Engineer: The target is an HPt domain-containing protein from Pedobacter.

Its sequence is: MEPYSYQTIDLSYLKELSMGDTGYELEMAEKFVELVSDEMIQLAAYLEGGDIEALKRLVHKMRSTIYLMGLRPKLIIAIEAIEYEKLAAEQLKFHVDAILTVCRKAKEEVLLFLDKTR

The starting nanobody, numbered sequentially, is: QVQLVESGGGLVQAGGSLRLSCAASGRTSDITIVGWFRQAPGKEREIVGAILWNSGSTYYADSVRGRVTISRDYAQNTVYLQMNSLKPEDTAVYYCAAAEELGLGLGLIPDEYDYWGQGTQVTVSS

Analyst: All structures and binding effects here are model predictions, not experimental findings.

Engineer: What does L52->F do in the nanobody's CDR2?

Analyst: It is predicted to bind worse. Leucine rests against the target's F94, D97 and A98, while the phenylalanine variant has no reliable pose. The ring may be too bulky for that spot.

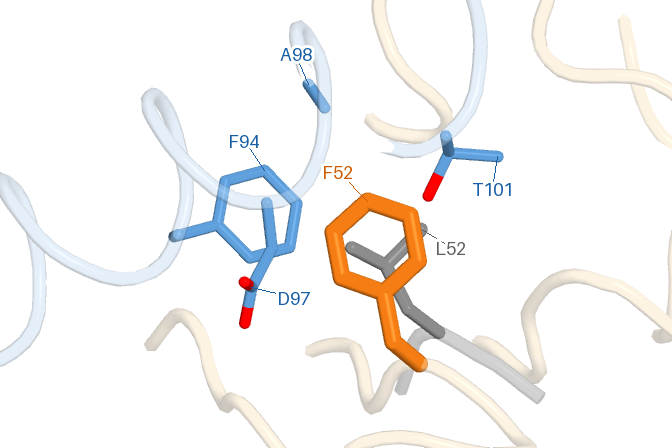
L52->F near the target's F94, D97, A98 and T101, with the old side chain gray, the new one orange and target residues blue. In every panel, a dashed line is a polar contact in that particular model; the discussion ignores those that don't recur across predictions.

Engineer: How about T58->R, also in CDR2?

Analyst: That is expected to reduce affinity. Threonine only grazes the target's E90 and F94. Arginine could in principle pair with E90, but the complex is too uncertain to support that idea.

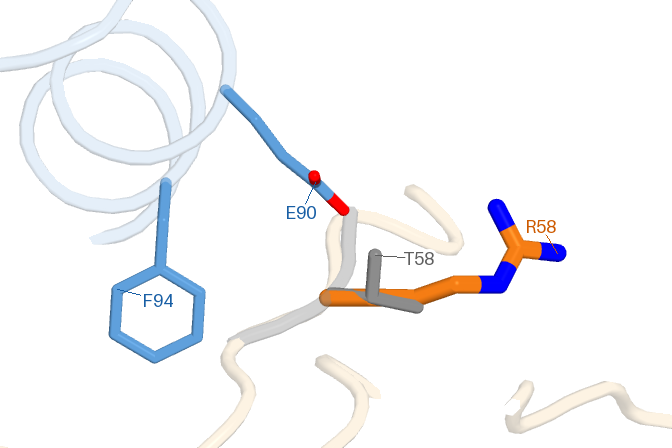
T58->R beside the target's E90 and F94.

Engineer: And L102->R in CDR3?

Analyst: The mutation is predicted to be harmful. Leucine lies against the target's A98, T101 and V102, and its backbone hydrogen-bonds to K74. With arginine no dependable pose emerges, plausibly because a charge suits this largely nonpolar patch poorly.

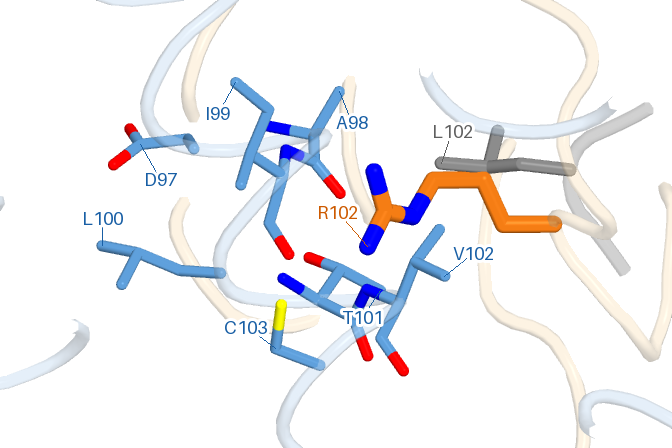
L102->R, laid onto the earlier design's pose, with target residues D97 to C103.

Engineer: What happens with L106->M, further along CDR3?

Analyst: It is inferior by the score, so the starting design remains the current lead. Leucine contacts the target's I77 and A78, and the methionine variant cannot be placed with confidence. Both are hydrophobic, so leucine's branched shape may matter.

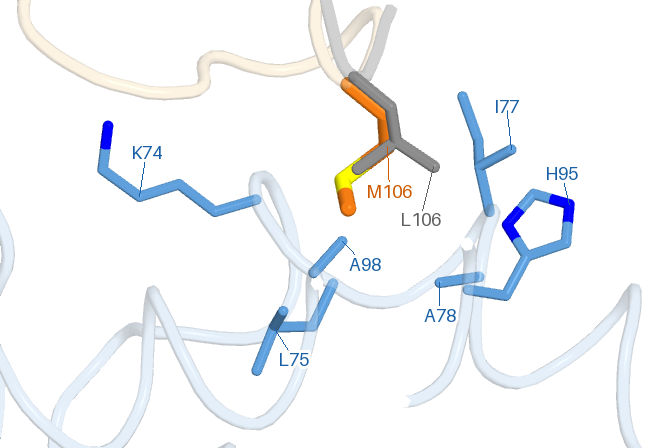
L106->M near the target's K74, I77, A78 and H95.

Engineer: What about Y59->E in CDR2?

Analyst: This is expected to enhance affinity, and it becomes the current lead. Glutamate leans on the target's F94 as tyrosine did, and the nanobody's S55 gains a hydrogen bond to the target's D97. The slimmer side chain may let the loop settle more comfortably.

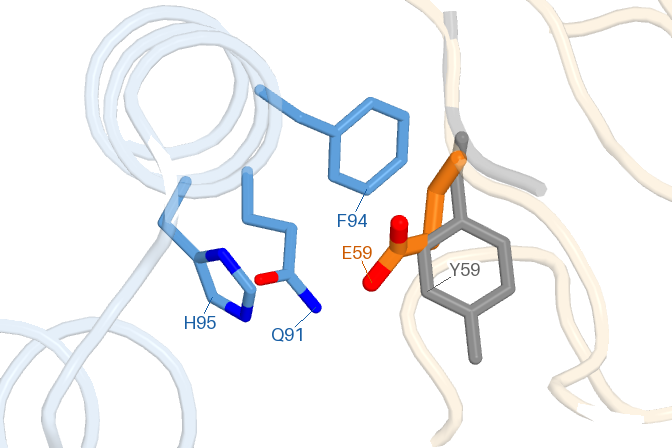
Y59->E with the target's Q91, F94 and H95.

Engineer: On that background, what does L104->E do in CDR3?

Analyst: It is predicted to bind far better, and the current lead now carries Y59->E + L104->E. Both side chains touch the target's P73. The nanobody's E101 switches its salt bridge from the target's K74 to K105, and L106 picks up packing against the target's I77. An acid may suit these lysine-bearing surroundings, though E104 forms no salt bridge itself.

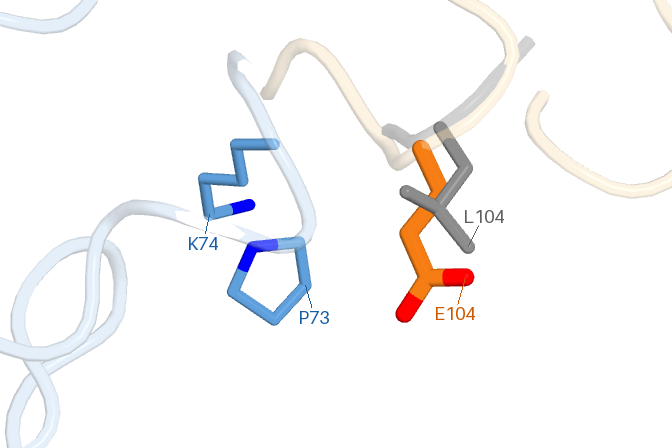
L104->E beside the target's P73 and K74.

Engineer: How does L102->T fare?

Analyst: A large reduction in affinity is expected. Leucine's packing on the target's A98, T101 and V102 and its backbone bond to K74 give way to faint contact with K74 and V102. The nanobody's E101 returns from the target's K105 to K74, and new hydrogen bonds from E100 to the target's Q7 and K105 do not compensate. Together with arginine, this suggests the site needs a sizeable nonpolar side chain.

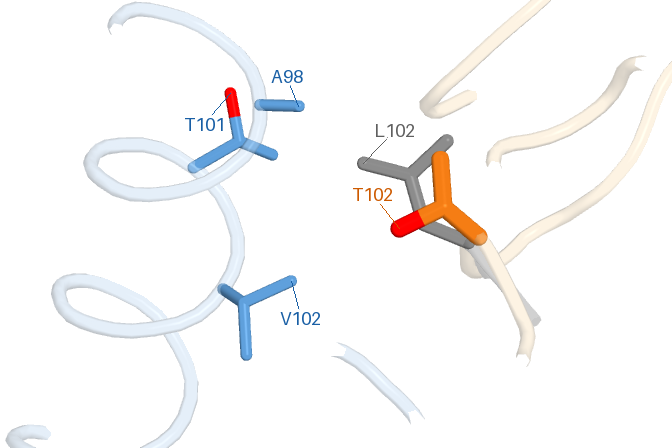
L102->T facing the target's A98, T101 and V102.

Engineer: What does S57->E do in CDR2?

Analyst: It is predicted to be very harmful. Glutamate still touches the target's K93, F94 and D97, but serine's hydrogen bond to D97 is gone. The nanobody's L52 and S55 lose packing on the target's A98 and D97, and E101 loses its bridge to K105. The longer side chain may push the loop away.

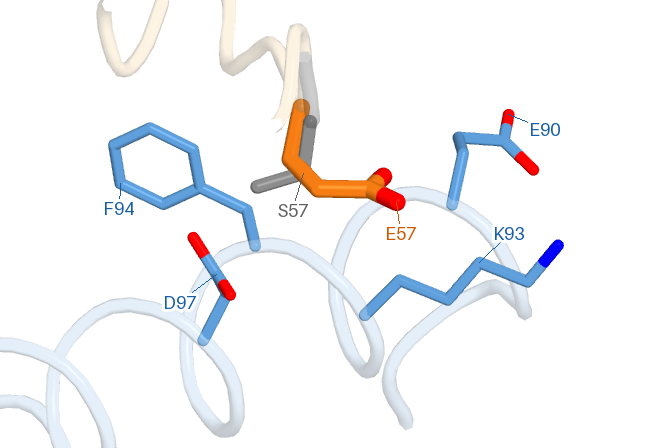
S57->E among the target's E90, K93, F94 and D97.

Engineer: And T58->I next door?

Analyst: That is predicted to be harmless, with no gain, so threonine stays. In the current lead it hydrogen-bonds to the target's E90, whereas isoleucine merely brushes E90 and F94. The nanobody's R65 gains a salt bridge to E90, perhaps offsetting both that loss and the loss of E101's bridge to the target's K105.

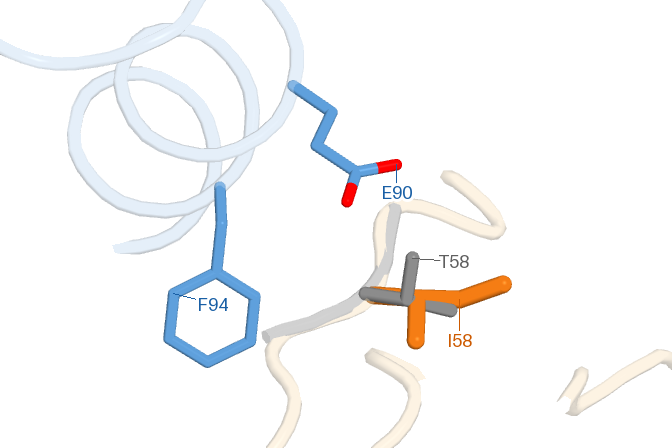
T58->I next to the target's E90 and F94.

Engineer: What about T32->L in CDR1?

Analyst: The variant is inferior by the score. Threonine touches and hydrogen-bonds to the target's K105, while leucine has no hydroxyl and rests on T101 instead. The nanobody's L106 also loses the target's I77. New links from E100 and E101 to the target's lysines apparently cannot make up the difference.

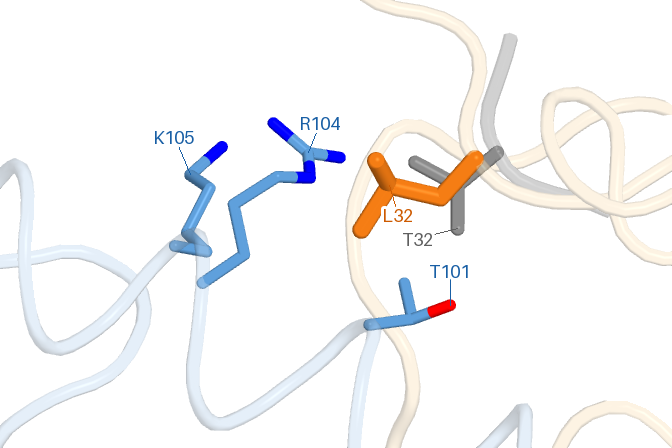
T32->L near the target's T101, R104 and K105.

Engineer: How does S55->T compare in CDR2?

Analyst: Predicted affinity is about the same, and serine is retained. Both residues touch the target's D97 and hydrogen-bond to it. The hydroxyl is preserved, and there seems to be room for the extra methyl.

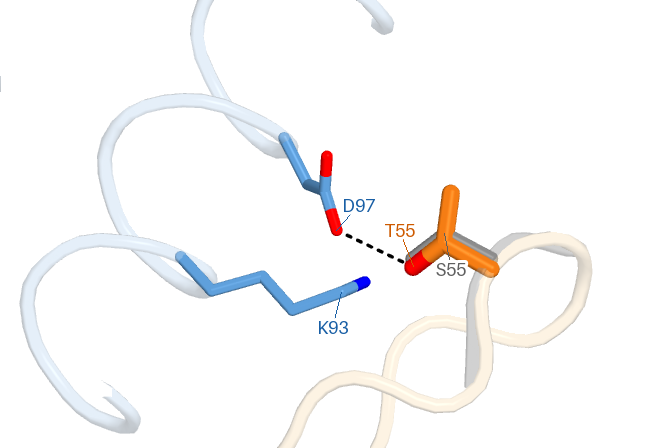
S55->T with the target's K93 and D97.

Engineer: What happens with S57->I?

Analyst: It is predicted to bind much worse. Isoleucine keeps contact with the target's K93, F94 and D97 but cannot hydrogen-bond to D97. As with glutamate, the nanobody's L52 and S55 lose packing and E101 loses the target's K105, although CDR3 gains contacts with K74 and I77. Since an uncharged residue does this too, size or the missing hydroxyl is a likelier cause than charge alone.

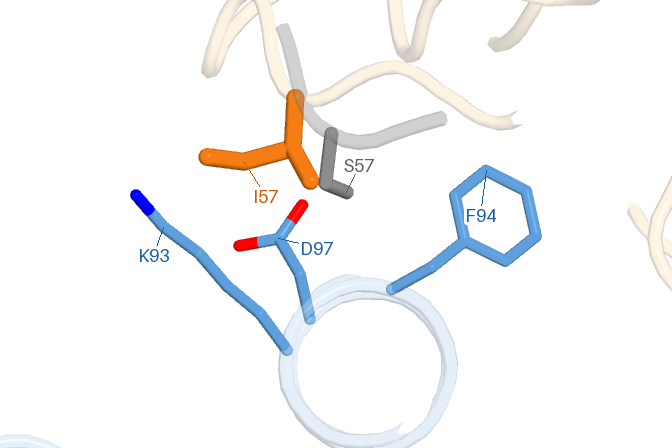
S57->I against the target's K93, F94 and D97.

Engineer: And G103->P in CDR3?

Analyst: Affinity is expected to fall. Glycine only skims the target's K74, and proline makes no lasting contact. The adjacent L102 loses its backbone bond to the target's K74 and its packing on T101, though E100 gains a backbone bond to K105. Proline's rigid ring probably distorts the loop that positions L102.

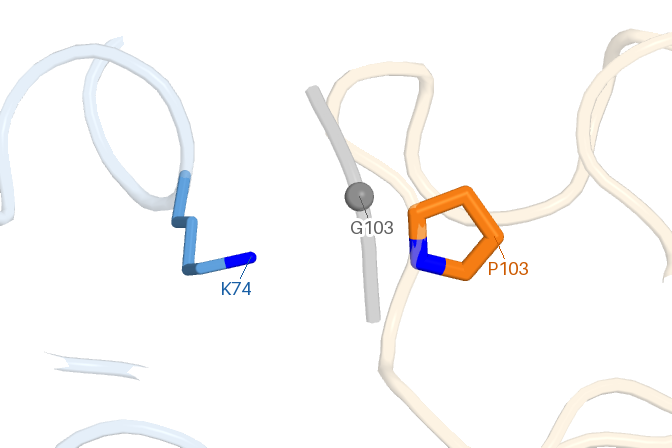
G103->P near the target's K74.

Engineer: What does E100->Q do in the same loop?

Analyst: It is level with the current lead by the score and is not kept. Glutamate hardly reaches the target's K105, and glutamine only brushes Q7 and K105, so this charge seems to contribute little.

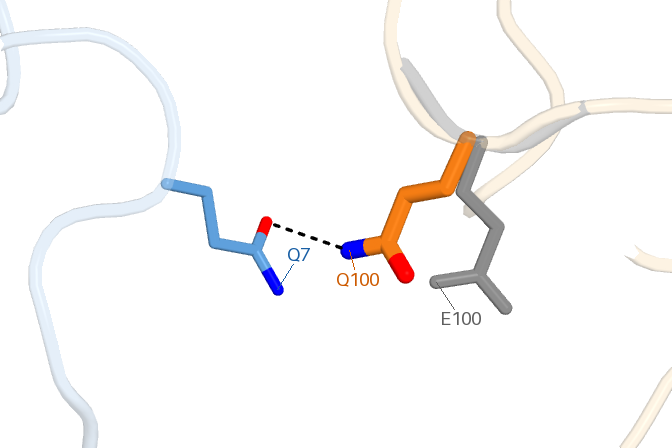
E100->Q near the target's Q7.

Engineer: How about T32->Y?

Analyst: That is expected to reduce affinity sharply. Like leucine, tyrosine rests on the target's T101 and gives up the hydrogen bond to K105. The nanobody's E101 shifts its bridge from K105 to K74, and L102 loses its backbone bond to K74. Tyrosine has a hydroxyl too, but probably holds it too far out to replace threonine's.

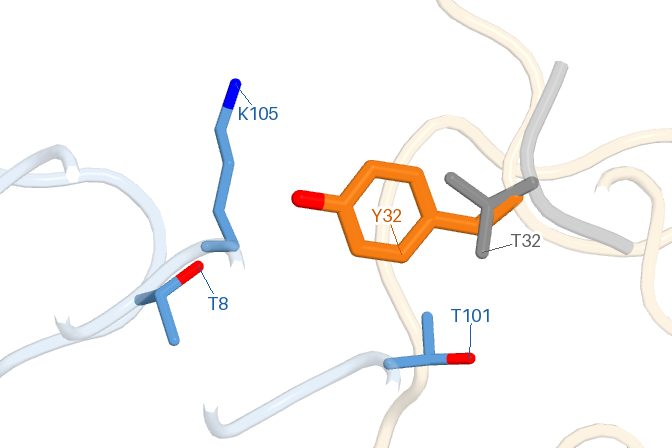
T32->Y with the target's T8, T101 and K105.

Engineer: What about E59->V?

Analyst: The variant is far inferior by the score. Glutamate lies against the target's F94, while valine yields no trustworthy pose. Valine is shorter than both glutamate and tyrosine and lacks their polar tips, which may matter here, but the contacts cannot confirm it.

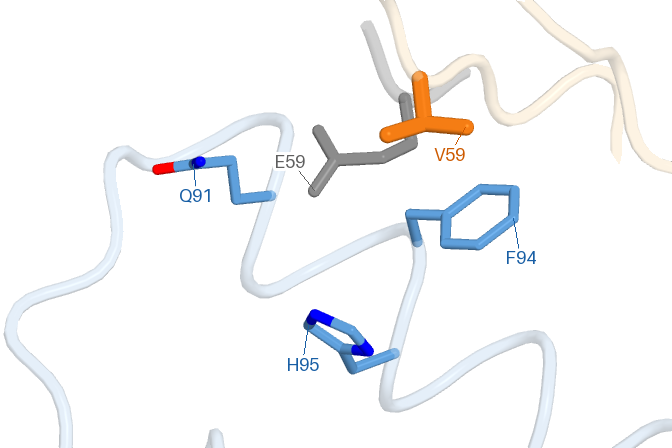
E59->V beside the target's Q91, F94 and H95.

Engineer: How does S57->D fare?

Analyst: It is predicted to be strongly harmful. Aspartate keeps the packing and forms a salt bridge with the target's K93, but it puts a negative charge beside the target's D97, where serine made a hydrogen bond. The nanobody's S55 loses its own bond to D97 and L106 loses the target's I77, while E59 gains a bond to Q91. All three replacements point to a need for a small hydroxyl side chain.

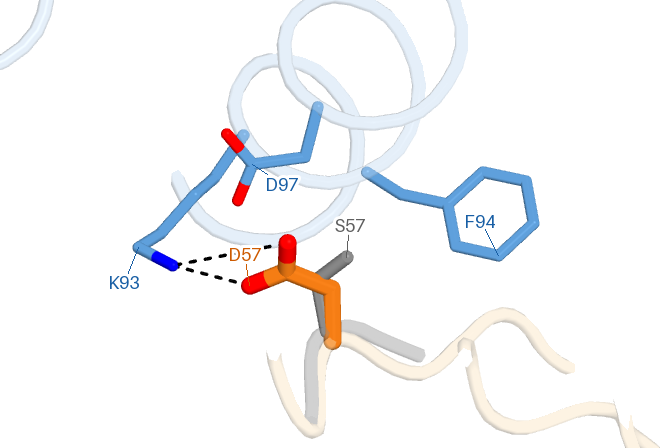
S57->D among the target's K93, F94 and D97.

Engineer: And G105->N in CDR3?

Analyst: This mutation is predicted to be helpful and joins the current lead. Glycine has no stable target contact, asparagine just grazes the target's I77, and L102 loses its packing on the target's T101. Those contacts do not explain the gain.

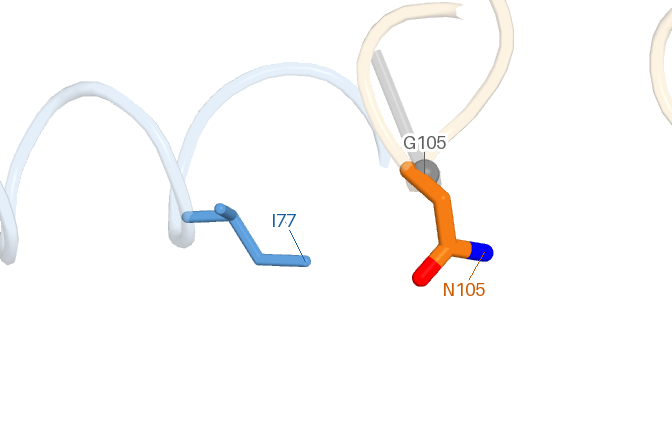
G105->N near the target's I77.

Engineer: Which design is best overall?

Analyst: The one carrying Y59->E + L104->E + G105->N. It is predicted to bind far better than the start, with a confidently modelled interface.

Its sequence is: QVQLVESGGGLVQAGGSLRLSCAASGRTSDITIVGWFRQAPGKEREIVGAILWNSGSTEYADSVRGRVTISRDYAQNTVYLQMNSLKPEDTAVYYCAAAEELGENLGLIPDEYDYWGQGTQVTVSS

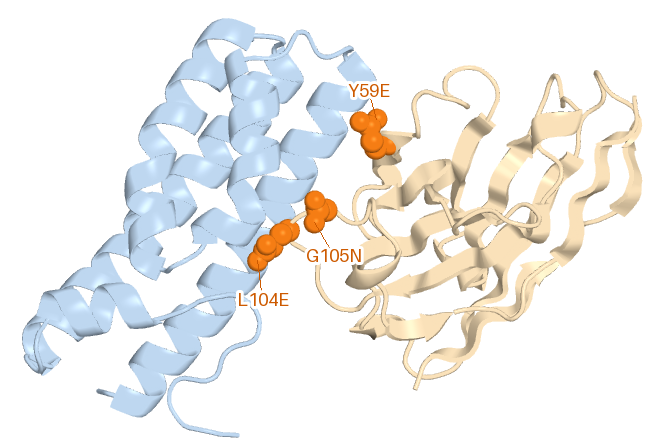
The final complex, with the target pale blue, the nanobody pale orange and side chains that differ from the start as orange spheres.

Engineer: What does this target want from a binder?

Analyst: The predictions favor leucines at nanobody positions 52, 102 and 106, covering the target's F94 and A98, A98 and V102, and I77 and A78 respectively. They also favor small hydroxyl side chains: T32 for the target's K105, and S57 plus serine or threonine at 55 for its D97.

Glutamate is preferred at nanobody position 59, which finally touches the target's F94 and hydrogen-bonds to Q91, and at 104, beside its P73. The nanobody's E101, never varied, links to the target's T8 and K105. Asparagine is favored at nanobody position 105 for unclear reasons, while 58 tolerates isoleucine and 100 tolerates glutamine.

In the nanobody, the predictions argue against extra bulk at 32, 52 and 57, acids at 57 even when they offer a salt bridge, and polar or charged residues at 102. They also disfavor arginine at 58, valine at 59, proline at 103 and methionine at 106.